# Mutating an antibody Fv against an exosome subunit

The binder covers a largely helical surface of its target, an exosome subunit, along with the adjoining loops. This surface mixes charged side chains with small and hydrophobic ones.

Target sequence: MASLPILWIEARVHAHATEDEDRVRAALGAALPAGEDRREALEGHMGNPIVRIVRRVDASAPIRQTWEAWRASGILEALGADGGSRLDDEGVLHMRFDKQEAYLGRLVLVRETDAIDVRVRLAAHPAKPEAFRRVAAALLAGGE

Starting Fv: VH: EVQLQQSGAELVRPGALVKLSCKASGFPPFPPLIHWVKQRPEQGLELIGWIHFVNADTIYDPKFQDKASITADTSSNTAYLQLSSLTSEDTAVYYCARIDNAYPWYWGQGTTLTVSS VL: DIKMTQSPSSMSASLGESVTITCKASRDVKNYVSWYQQKPWKSPKTLIYYASNLADGVPSRFSGSGSGQDYSLTISSLESDDTATYYCLQEGLLDSTFGSGTKLELK

Structure prediction before any mutation:
Amino acid sequence: MASLPILWIEARVHAHATEDEDRVRAALGAALPAGEDRREALEGHMGNPIVRIVRRVDASAPIRQTWEAWRASGILEALGADGGSRLDDEGVLHMRFDKQEAYLGRLVLVRETDAIDVRVRLAAHPAKPEAFRRVAAALLAGGE
Amino acid sequence: EVQLQQSGAELVRPGALVKLSCKASGFPPFPPLIHWVKQRPEQGLELIGWIHFVNADTIYDPKFQDKASITADTSSNTAYLQLSSLTSEDTAVYYCARIDNAYPWYWGQGTTLTVSS
Amino acid sequence: DIKMTQSPSSMSASLGESVTITCKASRDVKNYVSWYQQKPWKSPKTLIYYASNLADGVPSRFSGSGSGQDYSLTISSLESDDTATYYCLQEGLLDSTFGSGTKLELK
Repeated sequence: MASLPILWIEARVHAHATEDEDRVRAALGAALPAGEDRREALEGHMGNPIVRIVRRVDASAPIRQTWEAWRASGILEALGADGGSRLDDEGVLHMRFDKQEAYLGRLVLVRETDAIDVRVRLAAHPAKPEAFRRVAAALLAGGE
Repeated sequence: EVQLQQSGAELVRPGALVKLSCKASGFPPFPPLIHWVKQRPEQGLELIGWIHFVNADTIYDPKFQDKASITADTSSNTAYLQLSSLTSEDTAVYYCARIDNAYPWYWGQGTTLTVSS
Repeated sequence: DIKMTQSPSSMSASLGESVTITCKASRDVKNYVSWYQQKPWKSPKTLIYYASNLADGVPSRFSGSGSGQDYSLTISSLESDDTATYYCLQEGLLDSTFGSGTKLELK
């Protein structure tokens, strides 16, 4: 019933020339199953083709479903152990998932740049860093 | 324990269309990724493609892009493999399989398709 | 597309022997290789995943090893129940490919 204090979730991933775009999109879907996709054809520094896929969801029900799926997978517990280092001053929580593991249906947090890059925009009042930290702590602790 | 129950054997004529089903039952805790695999008599395993139930994304092996259509019905937890323009080369056992959280494929029992005039 | 070259295509061995089946990938597949056992008229059964992890309920006489492009399945202390065809599979962000299979018969 009550919505989570999350305004939107956005996930971004790159499909390189050595990868199948549809498989990379499936990996993105394991991380963020719902939302609207935007596809951009890009070119890397070596002139190689790259596709960027960005998925965004801002509806309350899909956001809740995604958050509960991450809880069930153990992601929220792992994020809580990392403290507040993934939350920025503008209230965006950052995380990255391994592309290959996500394709196989397993969400694994990584630090590498070629990953599924996920951003979660928190809602807080007032919209200041301390309030965002309290909201994040409550969300990660299982909805306290 | 997740079970995959596939539809029964089919005997069809060349040129026909067939739709095979694969129902997931038991209490799966997560959306399945369902693969379809072909095995002709006395031959090896060939991946046809797969479907992700949540967003209906599909992947096909290029060999099957014009032969197969994979769909799913999330309300019944059933995936479907439709094969068109059947020939004797389509005579095979067709398996569905899902990947769970630990990578091992869980296989259905297979559906025998015989294409004969 | 990634090619998986599985060898041998068939073999015979005696009870109690140890055998090794190999799969060579045309590229580095980063240990995303799994092994399956298929008995006549039965669905395949998972033995090994992620190159070396033993699936639940599989006897420890089965083991997997390898990295990069070269992977193997070893069956030690062969039993008559091990008569089957064995397949490797690579699965990744480019494609998925089964090996051609190895038919194992006990003498």

Every structure and binding effect here comes from a structure prediction model's assessment of the interface, and none is measured. Numbering runs sequentially along each chain rather than by an antibody scheme. Binder residues carry VH or VL, and residues without a chain name belong to the target. Each design is built on and compared with the current lead, initially the starting Fv.

## Leucine in place of VL Glu91, aspartate in place of VL Ser96

What happens when an acidic group leaves one CDR-L3 position and appears at another? Predicted affinity rises, and this design becomes the current lead.

VL Ser96 hydrogen-bonds to Arg23, whereas aspartate forms a salt bridge with it and also packs against and hydrogen-bonds to the target's Tyr103. VL Leu91 gives up packing on that tyrosine but retains Leu104 and a backbone hydrogen bond to Gln100. Pairing acid with base and leucine with leucine plausibly helps, though neither mutation is tested alone.

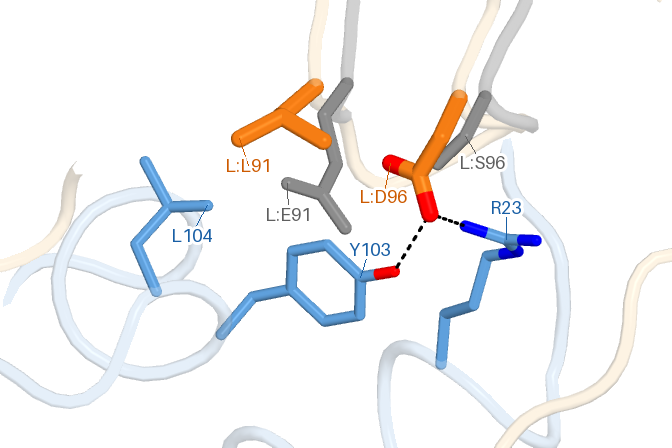
VL Leu91 and VL Asp96 with Arg23, Tyr103 and Leu104, showing old side chains in gray, new ones in orange and target residues in blue. In every panel, a dashed line is a polar contact in that particular model; the discussion ignores those that don't recur across predictions.

## Isoleucine in place of VL Leu93

Can an isomer stand in for this CDR-L3 leucine? The design ranks lower.

The leucine lies against Glu19, Arg23, Val24, Lys99, Gln100 and Tyr103 of the target. Isoleucine loses the packing on Glu19 and Gln100 and a backbone hydrogen bond with Asp20, and a new salt bridge from VL Asp95 to Arg23 does not compensate. Branching closer to the backbone probably fits this site less well.

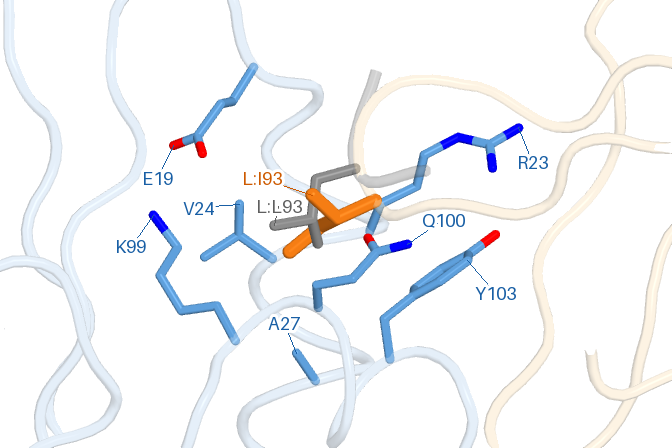
Isoleucine in place of VL Leu93, with target residues including Glu19, Val24, Gln100 and Tyr103.

## Methionine in place of VH Trp50, serine in place of VH Asn101

How do smaller residues fare in CDR-H2 and CDR-H3? Predicted binding is reduced.

The tryptophan rests on Ala26 and the target's Tyr103, hydrogen-bonding to the latter, while methionine only grazes both. VH Ser101 adds a backbone hydrogen bond to Arg106. Losing the broad indole ring is the likelier cause, although the mutations come together.

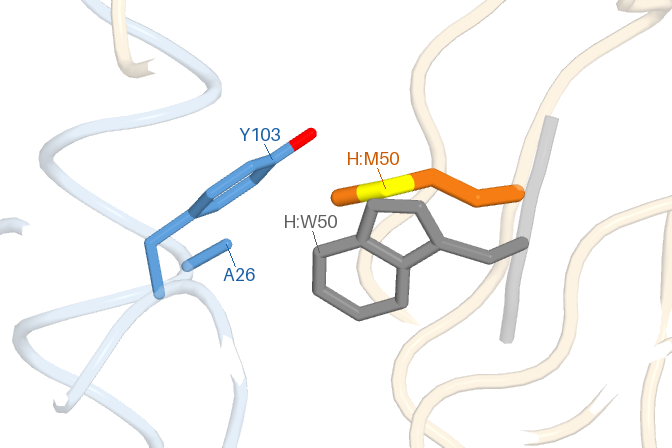
Methionine in place of VH Trp50, beside the target's Ala26 and Tyr103.

## Serine in place of VL Tyr32, methionine in place of VL Asp95

What follows from shrinking a CDR-L1 residue and removing a CDR-L3 charge? Predicted affinity falls sharply.

In the lead, the tyrosine covers Gln100, Glu101 and Leu104 and hydrogen-bonds to Glu101, while the aspartate just brushes Arg23. The new complex cannot be placed with confidence, so its contacts are unknown. Serine's inability to cover the same surface is a reasonable suspect.

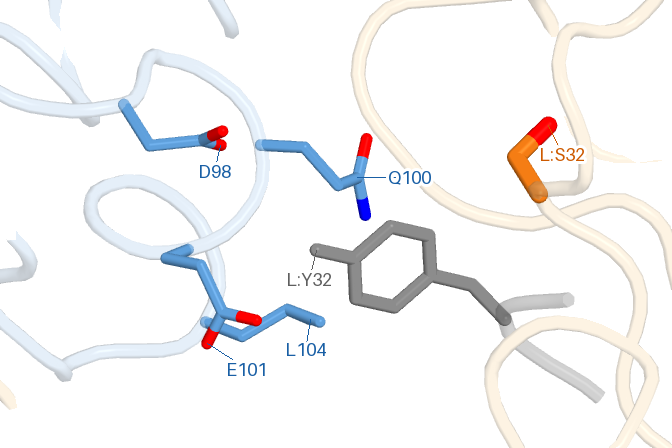
Serine in place of VL Tyr32, with Asp98, Gln100, Glu101 and Leu104.

## Methionine in place of VL Arg27

Does this CDR-L1 charge matter? Predicted binding is essentially unchanged, so the lead stays.

Arginine scarcely reaches Thr18, and methionine makes no consistent contact, suggesting that the position contributes little.

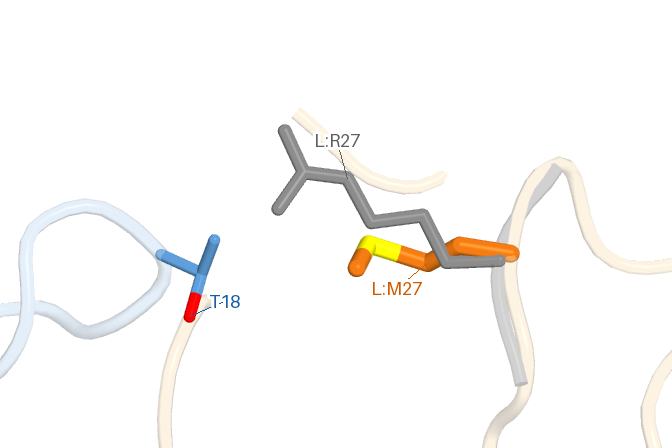
Methionine in place of VL Arg27, with Thr18.

## Asparagine in place of VH His52

What does a smaller polar residue do here in CDR-H2? This design is a better predicted binder and takes over as the current lead.

Histidine has no stable target contact, and asparagine only skims Gly29 and Ala30. Elsewhere, VH Phe30 gains packing on Ala72 and Gly105, while VL Leu93 loses it on Arg23. The benefit may be indirect, with a smaller side chain letting neighbouring loops settle differently.

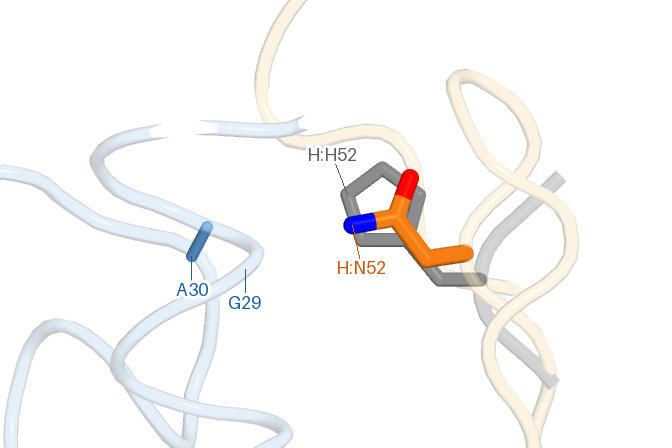
Asparagine in place of VH His52, with Gly29 and Ala30.

## Histidine in place of VL Tyr32, isoleucine in place of VL Leu91

Are two conservative mutations interchangeable with the originals? The result is a poorer predicted binder.

Histidine preserves the tyrosine's contacts with Gln100 and Glu101 but not Leu104. Isoleucine retains the leucine's contacts and adds the target's Tyr103, yet VL Asp96 loses its hydrogen bond to that residue. VH Phe30 also leaves Ala72 and Gly105. As with serine, a smaller residue at VL 32 may cover too little, but neither mutation is isolated.

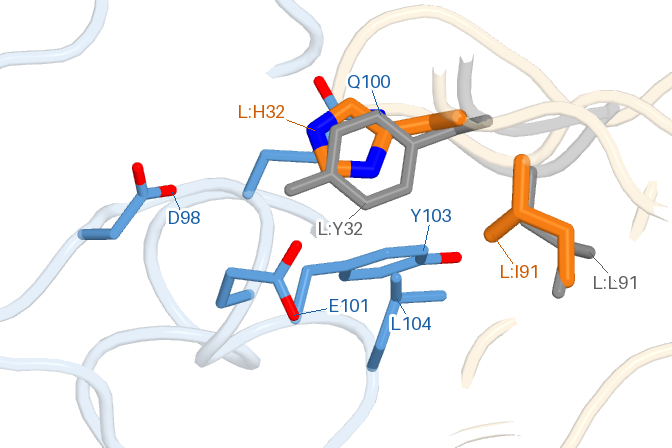
VL His32 and VL Ile91, with target residues including Glu101, Tyr103 and Leu104.

## Glutamine in place of VH Val54 and of VL Asp95

What do two amides bring? The design ranks about level with the lead and is not kept.

In CDR-H2, valine packs on Pro33 and Gln65. Glutamine holds Pro33 and exchanges the Gln65 packing for a backbone hydrogen bond, perhaps an even trade. VL Gln95 remains as marginal to Arg23 as the aspartate.

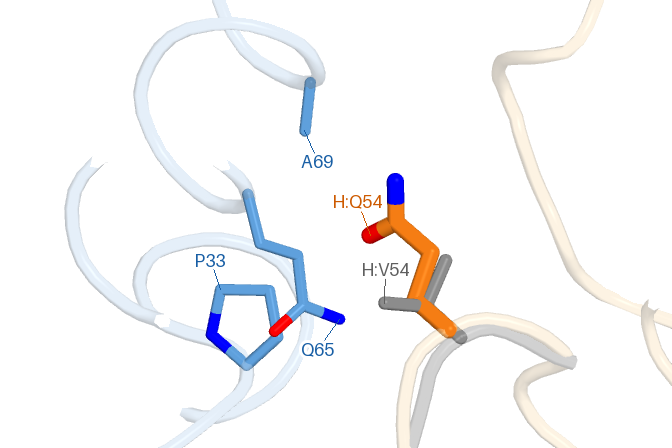
Glutamine in place of VH Val54, with Pro33, Gln65 and Ala69.

## Tyrosine in place of VH Leu33, phenylalanine in place of VL Leu94

How do aromatic rings compare with leucines in CDR-H1 and CDR-L3? Predicted affinity falls.

Tyrosine maintains packing on Leu104 and Gly105 and adds a hydrogen bond to the Ala102 backbone. Phenylalanine retains the Glu19 and Arg23 contacts and adds Thr18. These contacts do not explain the decline.

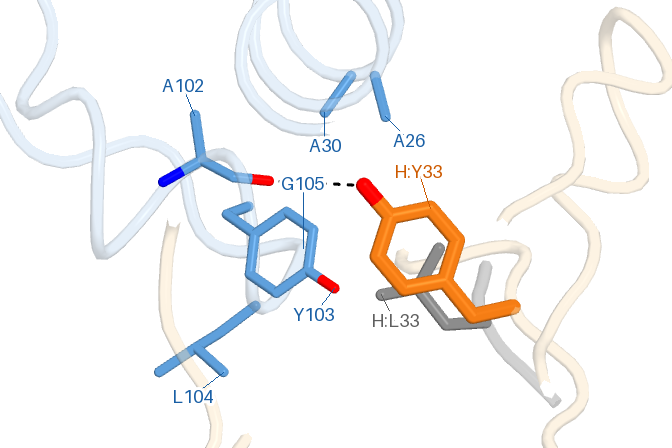
Tyrosine in place of VH Leu33, with target residues including Ala102, Leu104 and Gly105.

## Histidine in place of VH Tyr103, lysine in place of VL Arg27

Does a different CDR-H3 ring, paired with a different CDR-L1 base, shift the outcome? Predicted binding holds about steady, and the lead stands.

VH Tyr103 packs on Arg106. Histidine does too, adding Leu104 and hydrogen bonds to Glu101 and Arg106, while lysine loses the faint Thr18 contact. The new bonds may merely replace bonds to water.

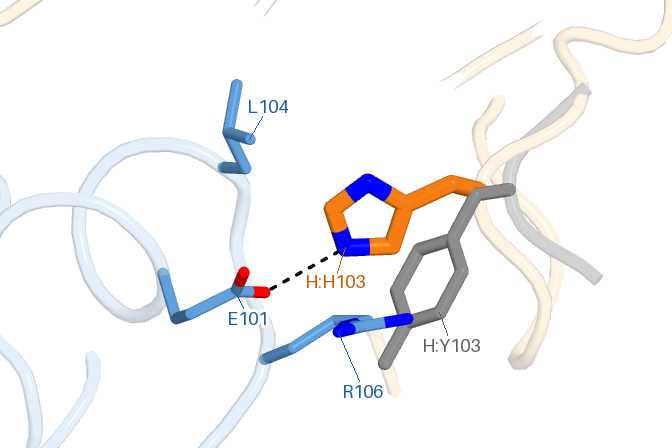
Histidine in place of VH Tyr103, with Glu101, Leu104 and Arg106.

## Tyrosine in place of VL Arg27

And an aromatic ring at this CDR-L1 position? It makes little difference to predicted affinity and is not retained.

Like methionine and lysine, tyrosine finds no lasting contact to replace arginine's brush with Thr18. The position appears peripheral.

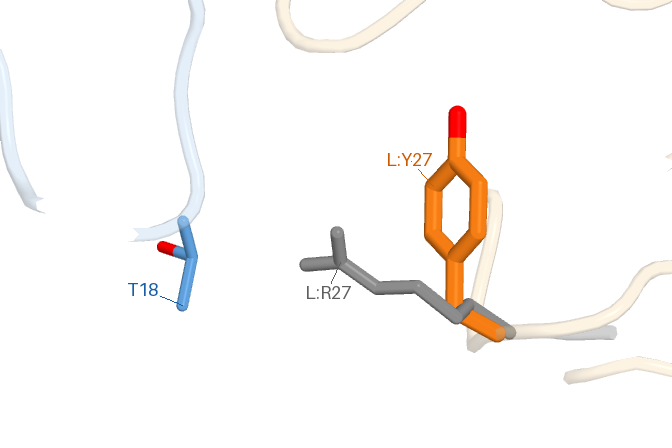
Tyrosine in place of VL Arg27, with Thr18.

## Arginine in place of VH Pro31

What does a long, charged side chain do in CDR-H1? The design ranks below the lead.

Proline sits against Gly105, whereas arginine makes no steady contact. Neighbouring VH Phe30 also loses Ser73, Gly105 and Leu107. Proline's rigid ring may hold the loop in a shape that presents the phenylalanine.

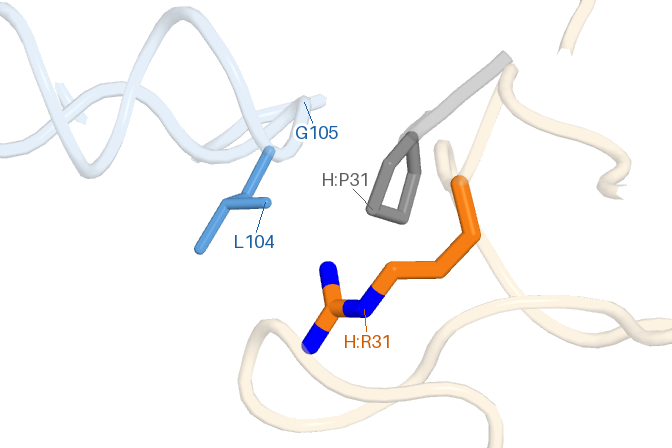
Arginine in place of VH Pro31, with Leu104 and Gly105.

## Leucine in place of VH Tyr103

Does this CDR-H3 position need a ring? Predicted binding is about the same, leaving the lead in place.

Leucine packs on Arg106 as tyrosine and histidine do, so several shapes seem adequate against the arginine's long side chain.

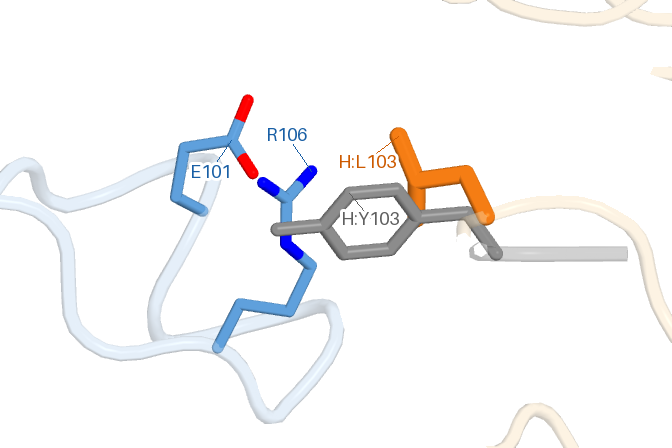
Leucine in place of VH Tyr103, with Glu101 and Arg106.

## Threonine in place of VL Asp95

What if this CDR-L3 acid alone is replaced? The ranking hardly moves, and the mutation is not adopted.

Both residues only graze Arg23. Tolerance of threonine and glutamine suggests that the charge is dispensable, which points further toward VL Ser32 in the earlier large drop, without clearing VL Met95.

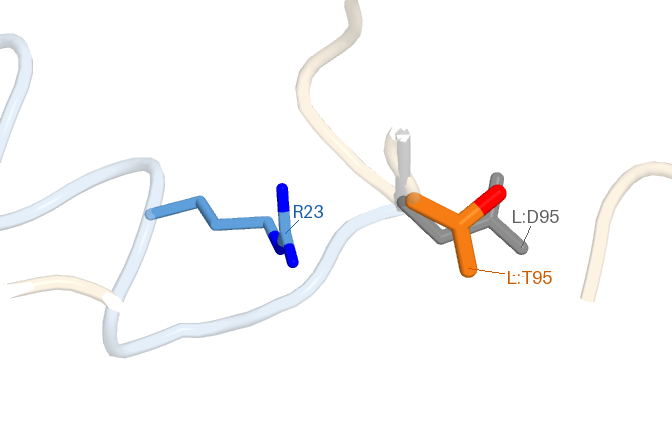
Threonine in place of VL Asp95, with Arg23.

## Phenylalanine in place of VH Asn55, glutamate in place of VL Leu93

How does the Fv respond to a ring in CDR-H2 and an acid in CDR-L3? It becomes a far poorer predicted binder.

The modelled binding position shifts. Glutamate makes only a backbone hydrogen bond to Gln100, losing all of leucine's packing. Phenylalanine rests on Ala30 and Pro33 but lacks asparagine's hydrogen bond to the Pro33 backbone, and VH Trp50 loses its bond to the target's Tyr103. A charge probably suits leucine's snug site badly, though both mutations may contribute.

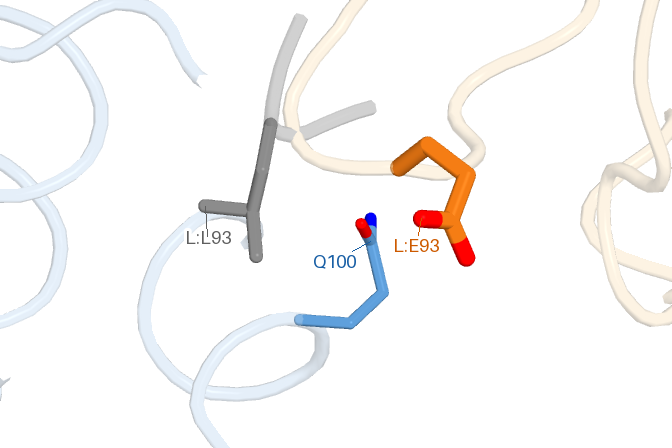
Glutamate in place of VL Leu93, with Gln100 and the old binder overlaid on the new pose.

## The resulting Fv and what the target favors

The best design carries VL Leu91, VL Asp96 and VH Asn52. It ranks far higher than the starting Fv, and its interface is predicted with confidence.

Final Fv: VH: EVQLQQSGAELVRPGALVKLSCKASGFPPFPPLIHWVKQRPEQGLELIGWINFVNADTIYDPKFQDKASITADTSSNTAYLQLSSLTSEDTAVYYCARIDNAYPWYWGQGTTLTVSS VL: DIKMTQSPSSMSASLGESVTITCKASRDVKNYVSWYQQKPWKSPKTLIYYASNLADGVPSRFSGSGSGQDYSLTISSLESDDTATYYCLQLGLLDDTFGSGTKLELK

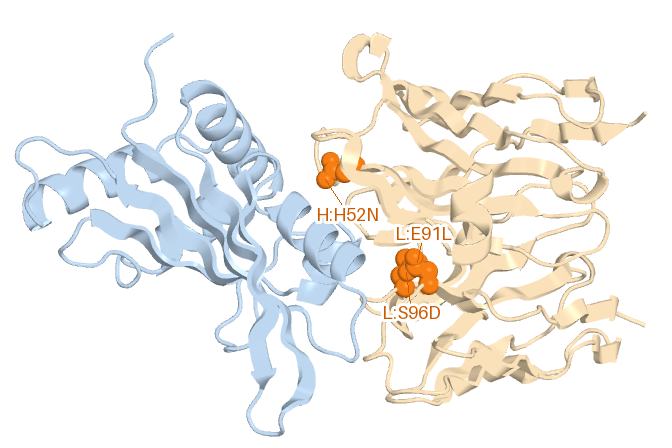
The whole final complex, with the target pale blue, the binder pale orange and side chains that differ from the start as orange spheres.

The predictions favor an interface built around the target's Arg23 and its stretch from Lys99 to Leu107. In CDR-L3, they favor leucine at VL 93 and the combination of leucine at VL 91, against Leu104, with aspartate at VL 96, against Arg23 and Tyr103. Large, hydrogen-bonding aromatics appear to suit VL 32 and VH 50, although their replacements all come in pairs. Proline at VH 31 and asparagine at VH 52 seem to help VH Phe30 lie against the target.

VL 27, VL 95, VH 54 and VH 103 accept some variety without predicted gain. The predictions argue against isoleucine or an acid at VL 93, arginine at VH 31, smaller residues at the two aromatic positions, and enlarging VH 33 and VL 94 together, even though that adds contacts.